# Mutating a minibinder against a Sinorhizobium DUF302 protein

The starting design is a 74-residue minibinder that rests its second and third helices against a DUF302 domain-containing protein from Sinorhizobium.

Target sequence: MVPSDLENGIASHLSFEQTLARLLHGITRRHLKIFATIDFAADAGSVGMDLRPTAIIIFGNPTIGTHLLQDVQTSALDLPLKVLVYQDSRGEIWITHIDPVTIAERHGLGPEARQAAALMRQLLIELAAEAASR

Starting design: MSAREEVRERIEELEELIEQLEAQGLIPENVYAVLRFMVRGVKEEIEEGGDEELLEEFADDIERFFNRHFPEYQ

This is the structural model for those sequences.
């Protein structure tokens, strides 16, 4: 079944490349760390397969991230935050993410971590909105 | 020269430097991937007639990210 977190997605009015770059700009402007990017379509191409544009940006604040892992170390399975940009079968560009509050609940993180998760949720909403339109 | 053309020149010069560093094996893969995405996106913004103030902000962001990892090239 599709997880409820897919309901957090918004459509972008920009190209895949513009949307992805604007997310990177928004993250950089906030002085957040980009841990990695994964370009799944490029990876598919490297093994001779086709995939519509699909990429994730893995990013966060190492200080906050360390506090969360000190609370419940297994939350490293879902953190740092990831934002996904992809093109669907109709050619539309989407930005989505797993809800950080759901992540905090899944791992049984404490009250301070749940407050951080709510702020992380707002951050993702703001980043996505900035990247989705001119 | 227009502001849009000045941003284009800044980005093209930075792109050349990034590619030279990559060819020399001097950029970590994760840093290179970010720079490539940012450059590609800004170039599309320029071609689609993006807002000049926003284009300047994007160019500044790319340079700031680059300078953080390569302060000797500022």
């Amino acid at each position: 079944m599709v997880p409820s977190d897919l309901e957090n997605g918004i459509a972008s009015h920009l190209s895949f490349e513009q949307t992805l770059a604007r997310l990177l700009h928004g993250i950089t402007r906030r002085h957040l760390k980009i841990f990695a990017t994964i370009d799944f379509a490029a990876d598919a191409g490297s093994v001779g397969m086709d995939l519509r544009p699909t990429a994730i940006i893995i990013f966060g604040n190492p200080t906050i991230g360390t506090h969360l892992l000190q609370d419940v170390q297994t939350s490293a399975l879902d953190l740092p935050l990831k934002v996904l940009v992809y093109q669907d079968s109709r050619g539309e560009i989407w930005i989505t993410h797993i809800d950080p509050v759901t992540i905090a609940e899944r791992h049984g993180l404490g009250p301070e971590a749940r407050q951080a998760a709510a702020l992380m949720r707002q951050l993702l909403i703001e980043l996505a909105a900035e990247a989705a339109s001119r | 020269m227009s502001a849009r053309e000045e941003v284009r020149e800044r980005i093209e010069e930075l792109e050349e430097l990034i590619e030279q560093l990559e060819a020399q094996g001097l950029i970590p893969e994760n840093v290179y991937a970010v720079l490539r995405f940012m450059v590609r996106g800004v170039k599309e913004e320029i071609e689609e007639g993006g807002d000049e103030e926003l284009l300047e902000e994007f160019a500044d962001d790319i340079e700031r990210f680059f300078n953080r990892h390569f302060p000797e090239y500022q």

Binder V34, F37 and M38 gather around target L24, while F58 and I62 lie against target H25. Acidic binder residues flank them, pairing with target R22, R29 and R134.

All structures and outcomes here come from computation, not from binding measurements. Each design mutates the best one so far, called the template, and is compared with it.

## R40K

What happens when lysine replaces arginine on helix 2?

Prediction: Modelled affinity is essentially unchanged, so the template stays. Binder R40 rests against target E17. Lysine keeps that contact and adds a salt bridge, without evident benefit.

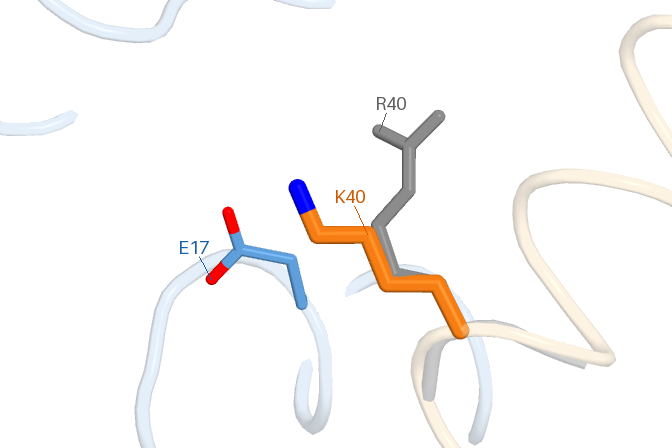
R40K beside target E17, with the old side chain gray, the new one orange and target residues blue. In every panel, a dashed line is a polar contact in that particular model; the text goes by what most predictions agree on, which may be fewer bonds.

## E44M + F58A

How does a methionine on helix 2 combine with an alanine on helix 3?

Prediction: The modelled interaction gets weaker. Binder M44 removes a like charge near target E17 but forfeits the hydrogen bond to target S15. A58 only grazes target H25, where phenylalanine covered both R22 and H25. Binder E57 also loses its salt bridge to target R29. Either mutation could be responsible.

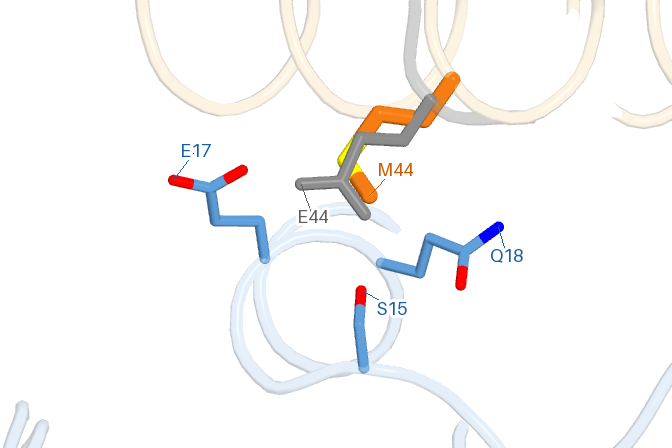
E44M with target S15, E17 and Q18.

## E45L

Can leucine stand in for this helix 2 glutamate?

Prediction: Predicted affinity falls. Leucine still touches target Q18 but cannot form the salt bridges to target R22 and R134, and packing around target L24 and H25 loosens. This arginine-rich spot probably favors a negative charge.

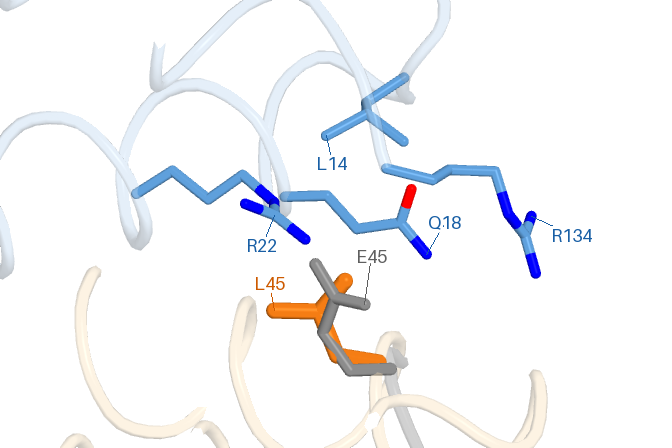
E45L with target L14, Q18, R22 and R134.

## F58S

What follows from putting serine in place of the ring at 58?

Prediction: This is expected to be a much weaker binder, and no reliable bound arrangement emerges. Binder F58 lies against target R22 and H25. A small polar side chain presumably cannot replace that broad surface.

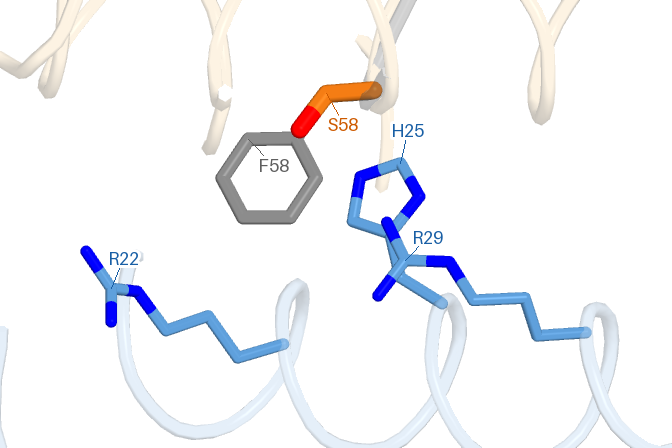
F58S overlaid on the template's pose, with target R22, H25 and R29.

## G41I + E48I

How do these isoleucines on helix 2 fare?

Prediction: Predicted affinity drops sharply, leaving the binder's placement uncertain. Binder G41 sits just off target E17, Q18 and A21, where a branched side chain may not fit. I48 also cannot reproduce glutamate's hydrogen bond to target Q18 or salt bridge to R134. Their effects cannot be separated.

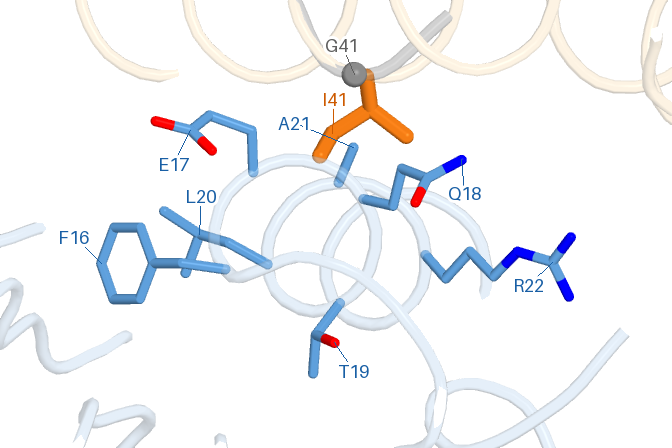
G41I overlaid on the template's pose, with target residues F16 through R22.

## N30Q

What does a slightly longer amide do early in helix 2?

Prediction: The modelled interaction gets stronger, and this design becomes the template. Binder N30 only brushes target F35. Glutamine rests on target A36 and hydrogen-bonds to the backbone of target T37, so the extra methylene seems to bring the strand within reach.

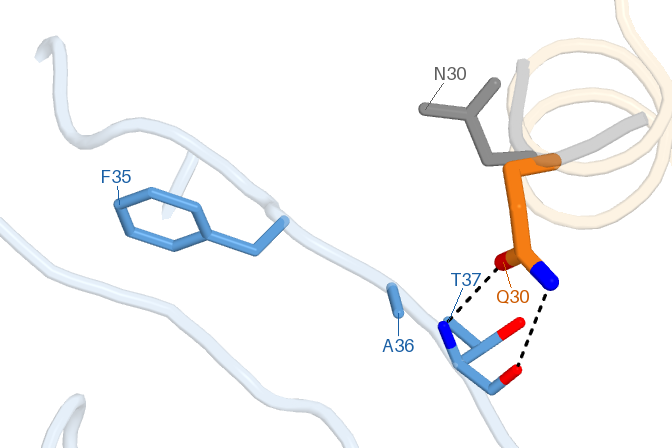
N30Q with target F35, A36 and T37.

## R40K + E45D

What if lysine at 40 accompanies a shorter acid at 45?

Prediction: A weaker binder is expected. Binder K40 keeps the salt bridge that R40 now makes with target E17. D45 retains target R22 and hydrogen-bonds to Q18, but loses R134. Since R40K alone changed little earlier, the shorter acid is the likelier cause.

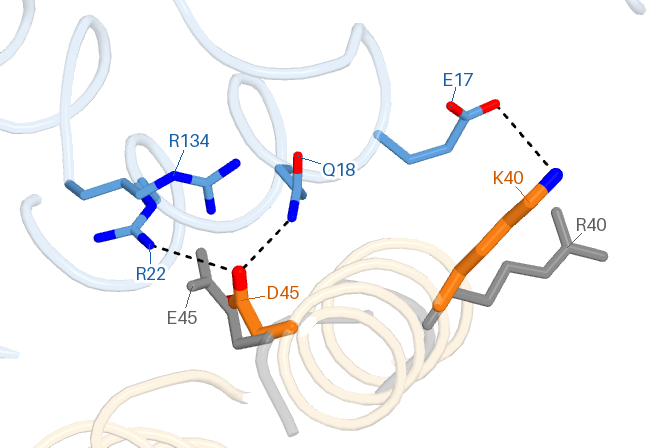
E45D and R40K with target E17, Q18, R22 and R134.

## F37I + R40K

And if that lysine is paired with isoleucine at 37?

Prediction: Predicted affinity holds about level, and the N30Q template remains. Binder I37 keeps phenylalanine's contacts with target L20 and L24, exchanging target D39 for A21. K40 still pairs with target E17. The hydrophobic patch apparently accepts either a ring or a branched chain.

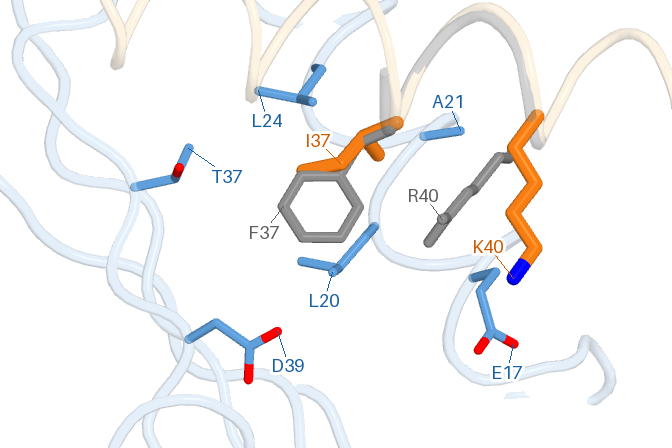
F37I and R40K with target E17, L20, A21, L24, T37 and D39.

## F37I + R40K + F65Y

What does the same pair do alongside a tyrosine on helix 3?

Prediction: The modelled interaction gets much stronger, and all three mutations enter the template. Binder F65 hardly reaches target T28 and I34, whereas Y65 settles against I34. Binder I37 now touches target T37 too, and K40 keeps its salt bridge.

Only F65Y distinguishes this design from the previous one, so it accounts for the gain in this background. Better packing may contribute, though the contacts hardly explain so large an effect.

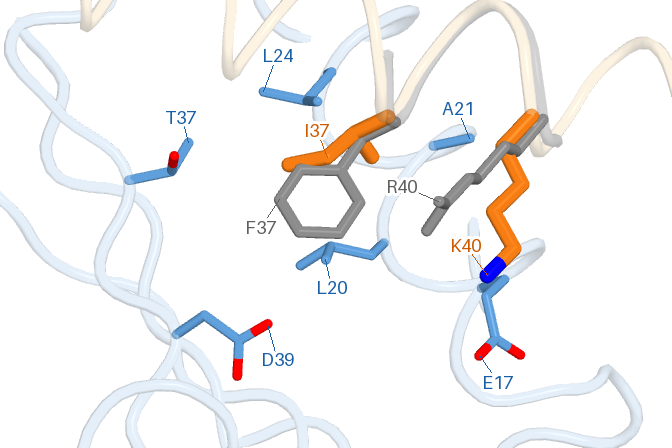
F37I and R40K with target E17, L20, A21, L24, T37 and D39.

## K40L + V42S

What comes of removing a charge and adding a hydroxyl on helix 2?

Prediction: Little changes in predicted affinity, so neither mutation is kept. Binder L40 loses touch with target E17, while S42 hydrogen-bonds to target H25, which valine only skimmed. The effects may cancel, or both may be small.

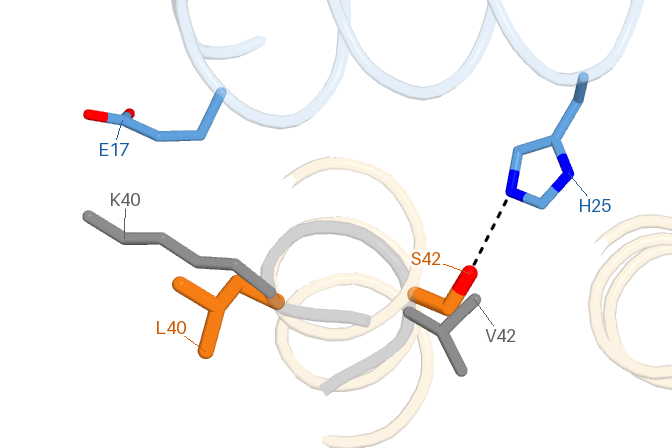
K40L and V42S with target E17 and H25.

## E57Q + F58W

How does helix 3 respond to an amide and a larger ring?

Prediction: Modelled affinity declines. Binder Q57 gains a hydrogen bond to target R29, and W58 still covers target R22 and H25. However, binder E44 and E48 lose their hydrogen bonds to target S15 and Q18, even as the G41 backbone gains one to Q18. The pair may shift how helix 2 sits.

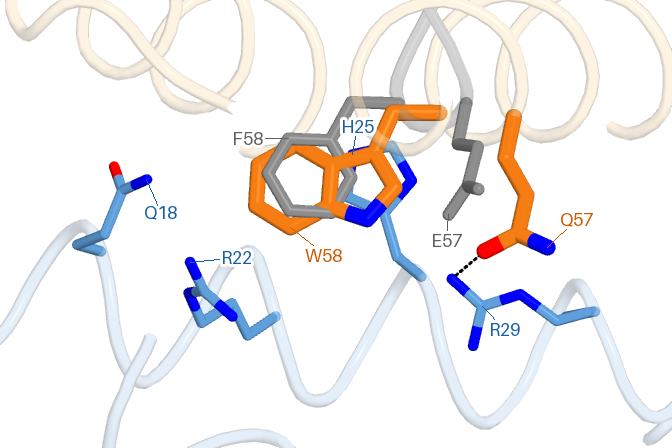
F58W and E57Q with target Q18, R22, H25 and R29.

## L26K + V34T + R68Q

What happens with substitutions in a loop, helix 2 and helix 3?

Prediction: The design is expected to bind far more weakly. Binder T34 hydrogen-bonds to target T37 but gives up valine's contact with target I34. Neither K26 nor Q68 engages the target steadily. Elsewhere, binder D61 loses its salt bridge to target R29, and M38 leaves target H25, despite new polar contacts. Polarity in the hydrophobic patch may hurt, but no mutation is isolated.

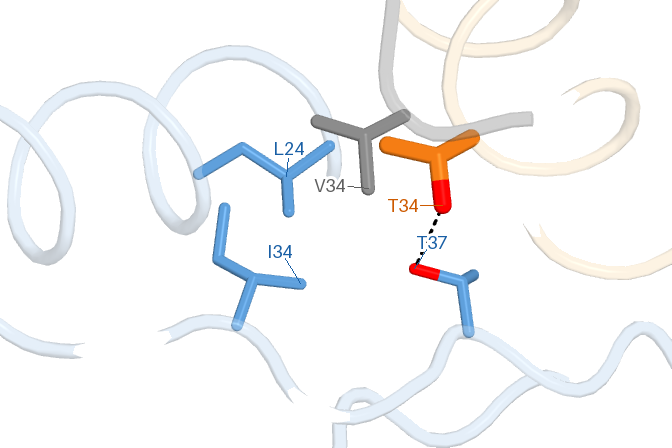
V34T with target L24, I34 and T37.

## I37M + F58W

What if methionine at 37 accompanies tryptophan at 58?

Prediction: Predicted affinity falls steeply. Binder M37 loses target A21 but keeps L20, L24 and T37, while W58 touches the same residues as phenylalanine. These modest changes do not explain the drop. Both designs containing W58 fare worse, which casts suspicion on it without settling the matter.

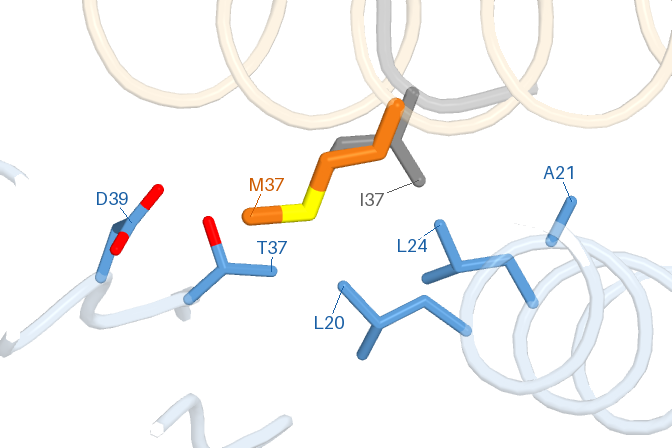
I37M with target L20, A21, L24, T37 and D39.

## V34I

What does an extra methylene do at binder position 34?

Prediction: The modelled interaction weakens. Valine touches target L24 and I34, whereas isoleucine keeps only target I34. The site seems sensitive to shape, since a larger hydrophobic side chain gives less contact.

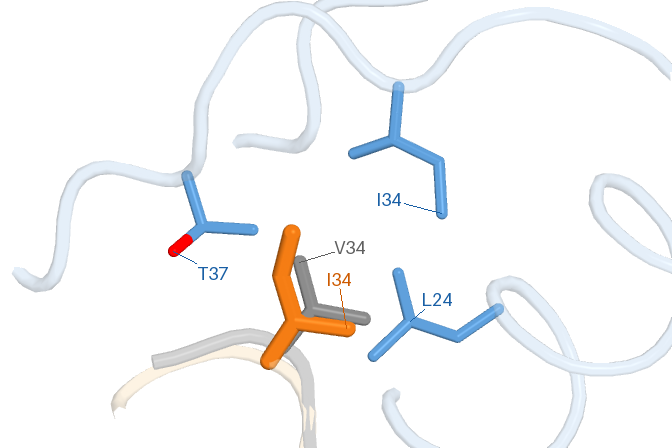
V34I with target L24, I34 and T37.

## E45P + E57K + D61T

How does the binder fare with these acids replaced?

Prediction: A far weaker binder is expected, with no dependable docking. The mutations remove binder E45's salt bridges to target R22 and R134, and D61's bridge to target R29. Proline may also distort helix 2, and K57 puts positive charge near target R29. Any of these could contribute.

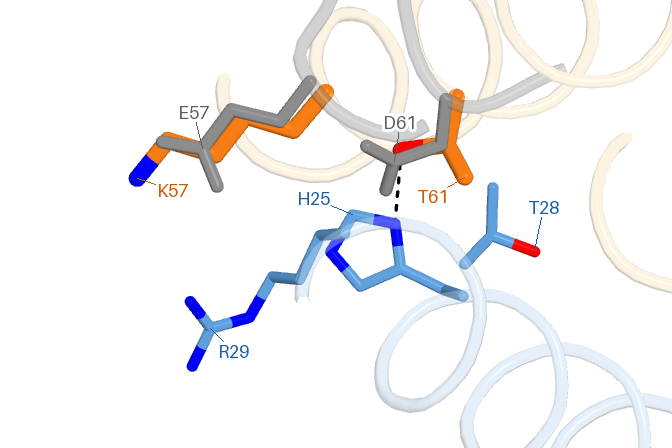
D61T and E57K with target H25, T28 and R29.

## A33L + V42T

What do a leucine and a threonine bring to helix 2?

Prediction: Predicted affinity rises, making this the new template. Binder L33 rests on target T37, which alanine scarcely reached, as binder I37 gives up that contact. T42 hydrogen-bonds to target H25 while retaining valine's branched shape. The credit belongs to the pair, especially as S42 made a similar bond in a design with no net gain.

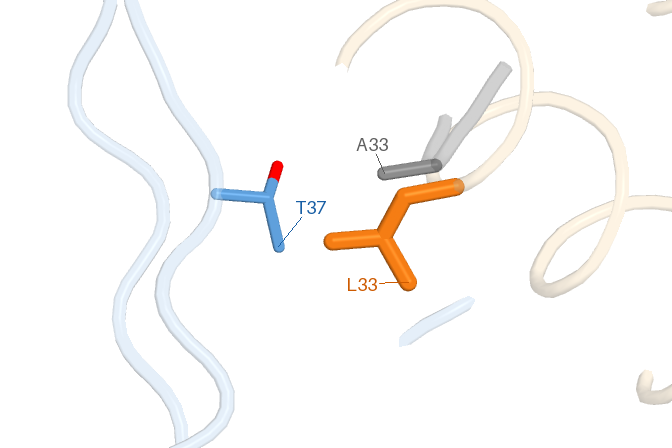
A33L with target T37.

## E45T + F58D + D61Q

What if acids at 45 and 61 give way to an acid at 58?

Prediction: The modelled interaction gets weaker. Binder T45 hydrogen-bonds to target Q18 but loses the R22 salt bridge, and D58 touches target H25 but not R22. Q61 trades its salt bridge with target R29 for a hydrogen bond to that residue's backbone. The new bonds apparently do not repay the lost charge pairing and packing.

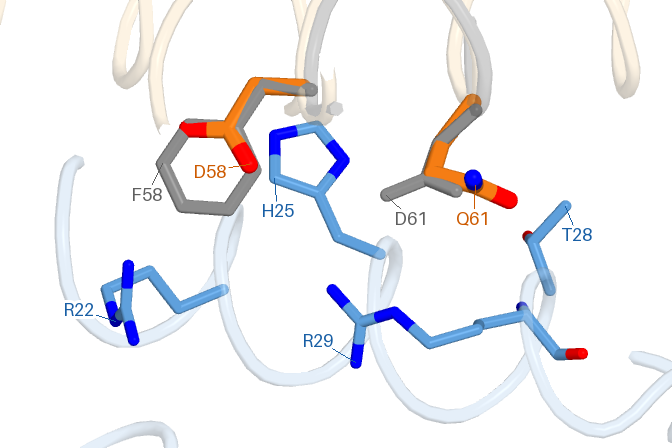
D61Q and F58D with target R22, H25, T28 and R29.

## E48D

What does shortening the acid at 48 do?

Prediction: Expected binding strength stays about the same, and the template is retained. Binder D48 keeps the hydrogen bond to target Q18 and adds a salt bridge to target R134. As with R40K, an added ion pair need not improve the prediction.

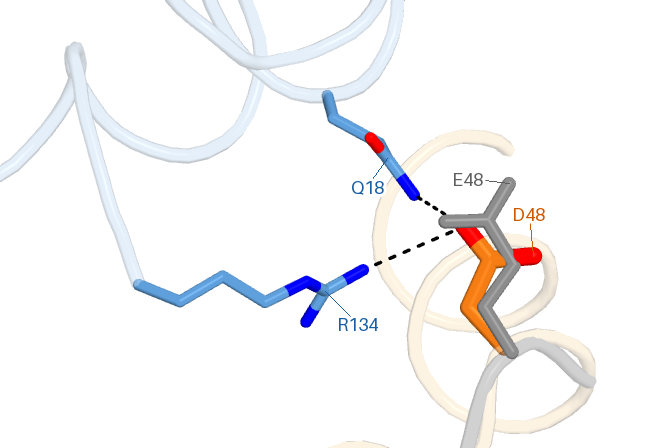
E48D with target Q18 and R134.

## The resulting design

The best design carries N30Q + A33L + F37I + R40K + V42T + F65Y. It has a confidently modelled interface and is predicted to bind much more strongly than the start.

Final sequence: MSAREEVRERIEELEELIEQLEAQGLIPEQVYLVLRIMVKGTKEEIEEGGDEELLEEFADDIERYFNRHFPEYQ

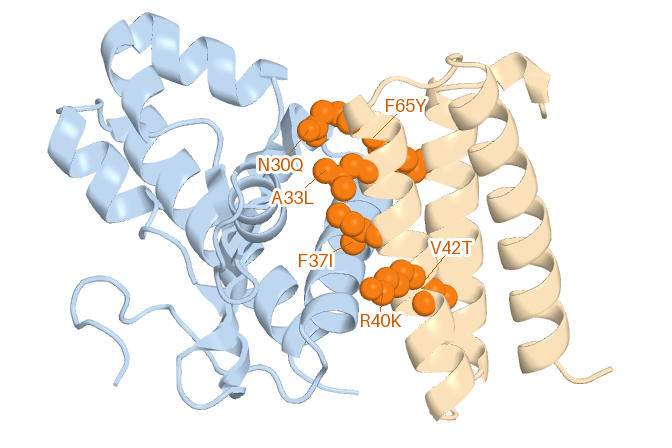
The final complex, with the target pale blue, the binder pale orange and side chains that differ from the start as orange spheres.

## What this target wants

The predictions favor closely fitted hydrophobic side chains around target L20, L24 and I34: valine at binder 34, isoleucine or phenylalanine at 37, and tyrosine at 65. Binder M38 and I62, never varied, also contribute packing. Phenylalanine at 58 covers target R22 and H25, and no design replacing it does as well.

Around that center, they favor glutamine at binder 30 to reach the target strand, and leucine at 33 together with threonine at 42. Glutamate at 45 suits target R22, and D61 pairs with target R29, although it was only changed in combination. Binder 40 accepts lysine or arginine, and 48 either acid.

The predictions argue against a small polar residue at binder 58, enlarging V34 to isoleucine, or removing the charge at 45. With less certainty, they discourage tryptophan at 58, bulk at G41 and proline within helix 2.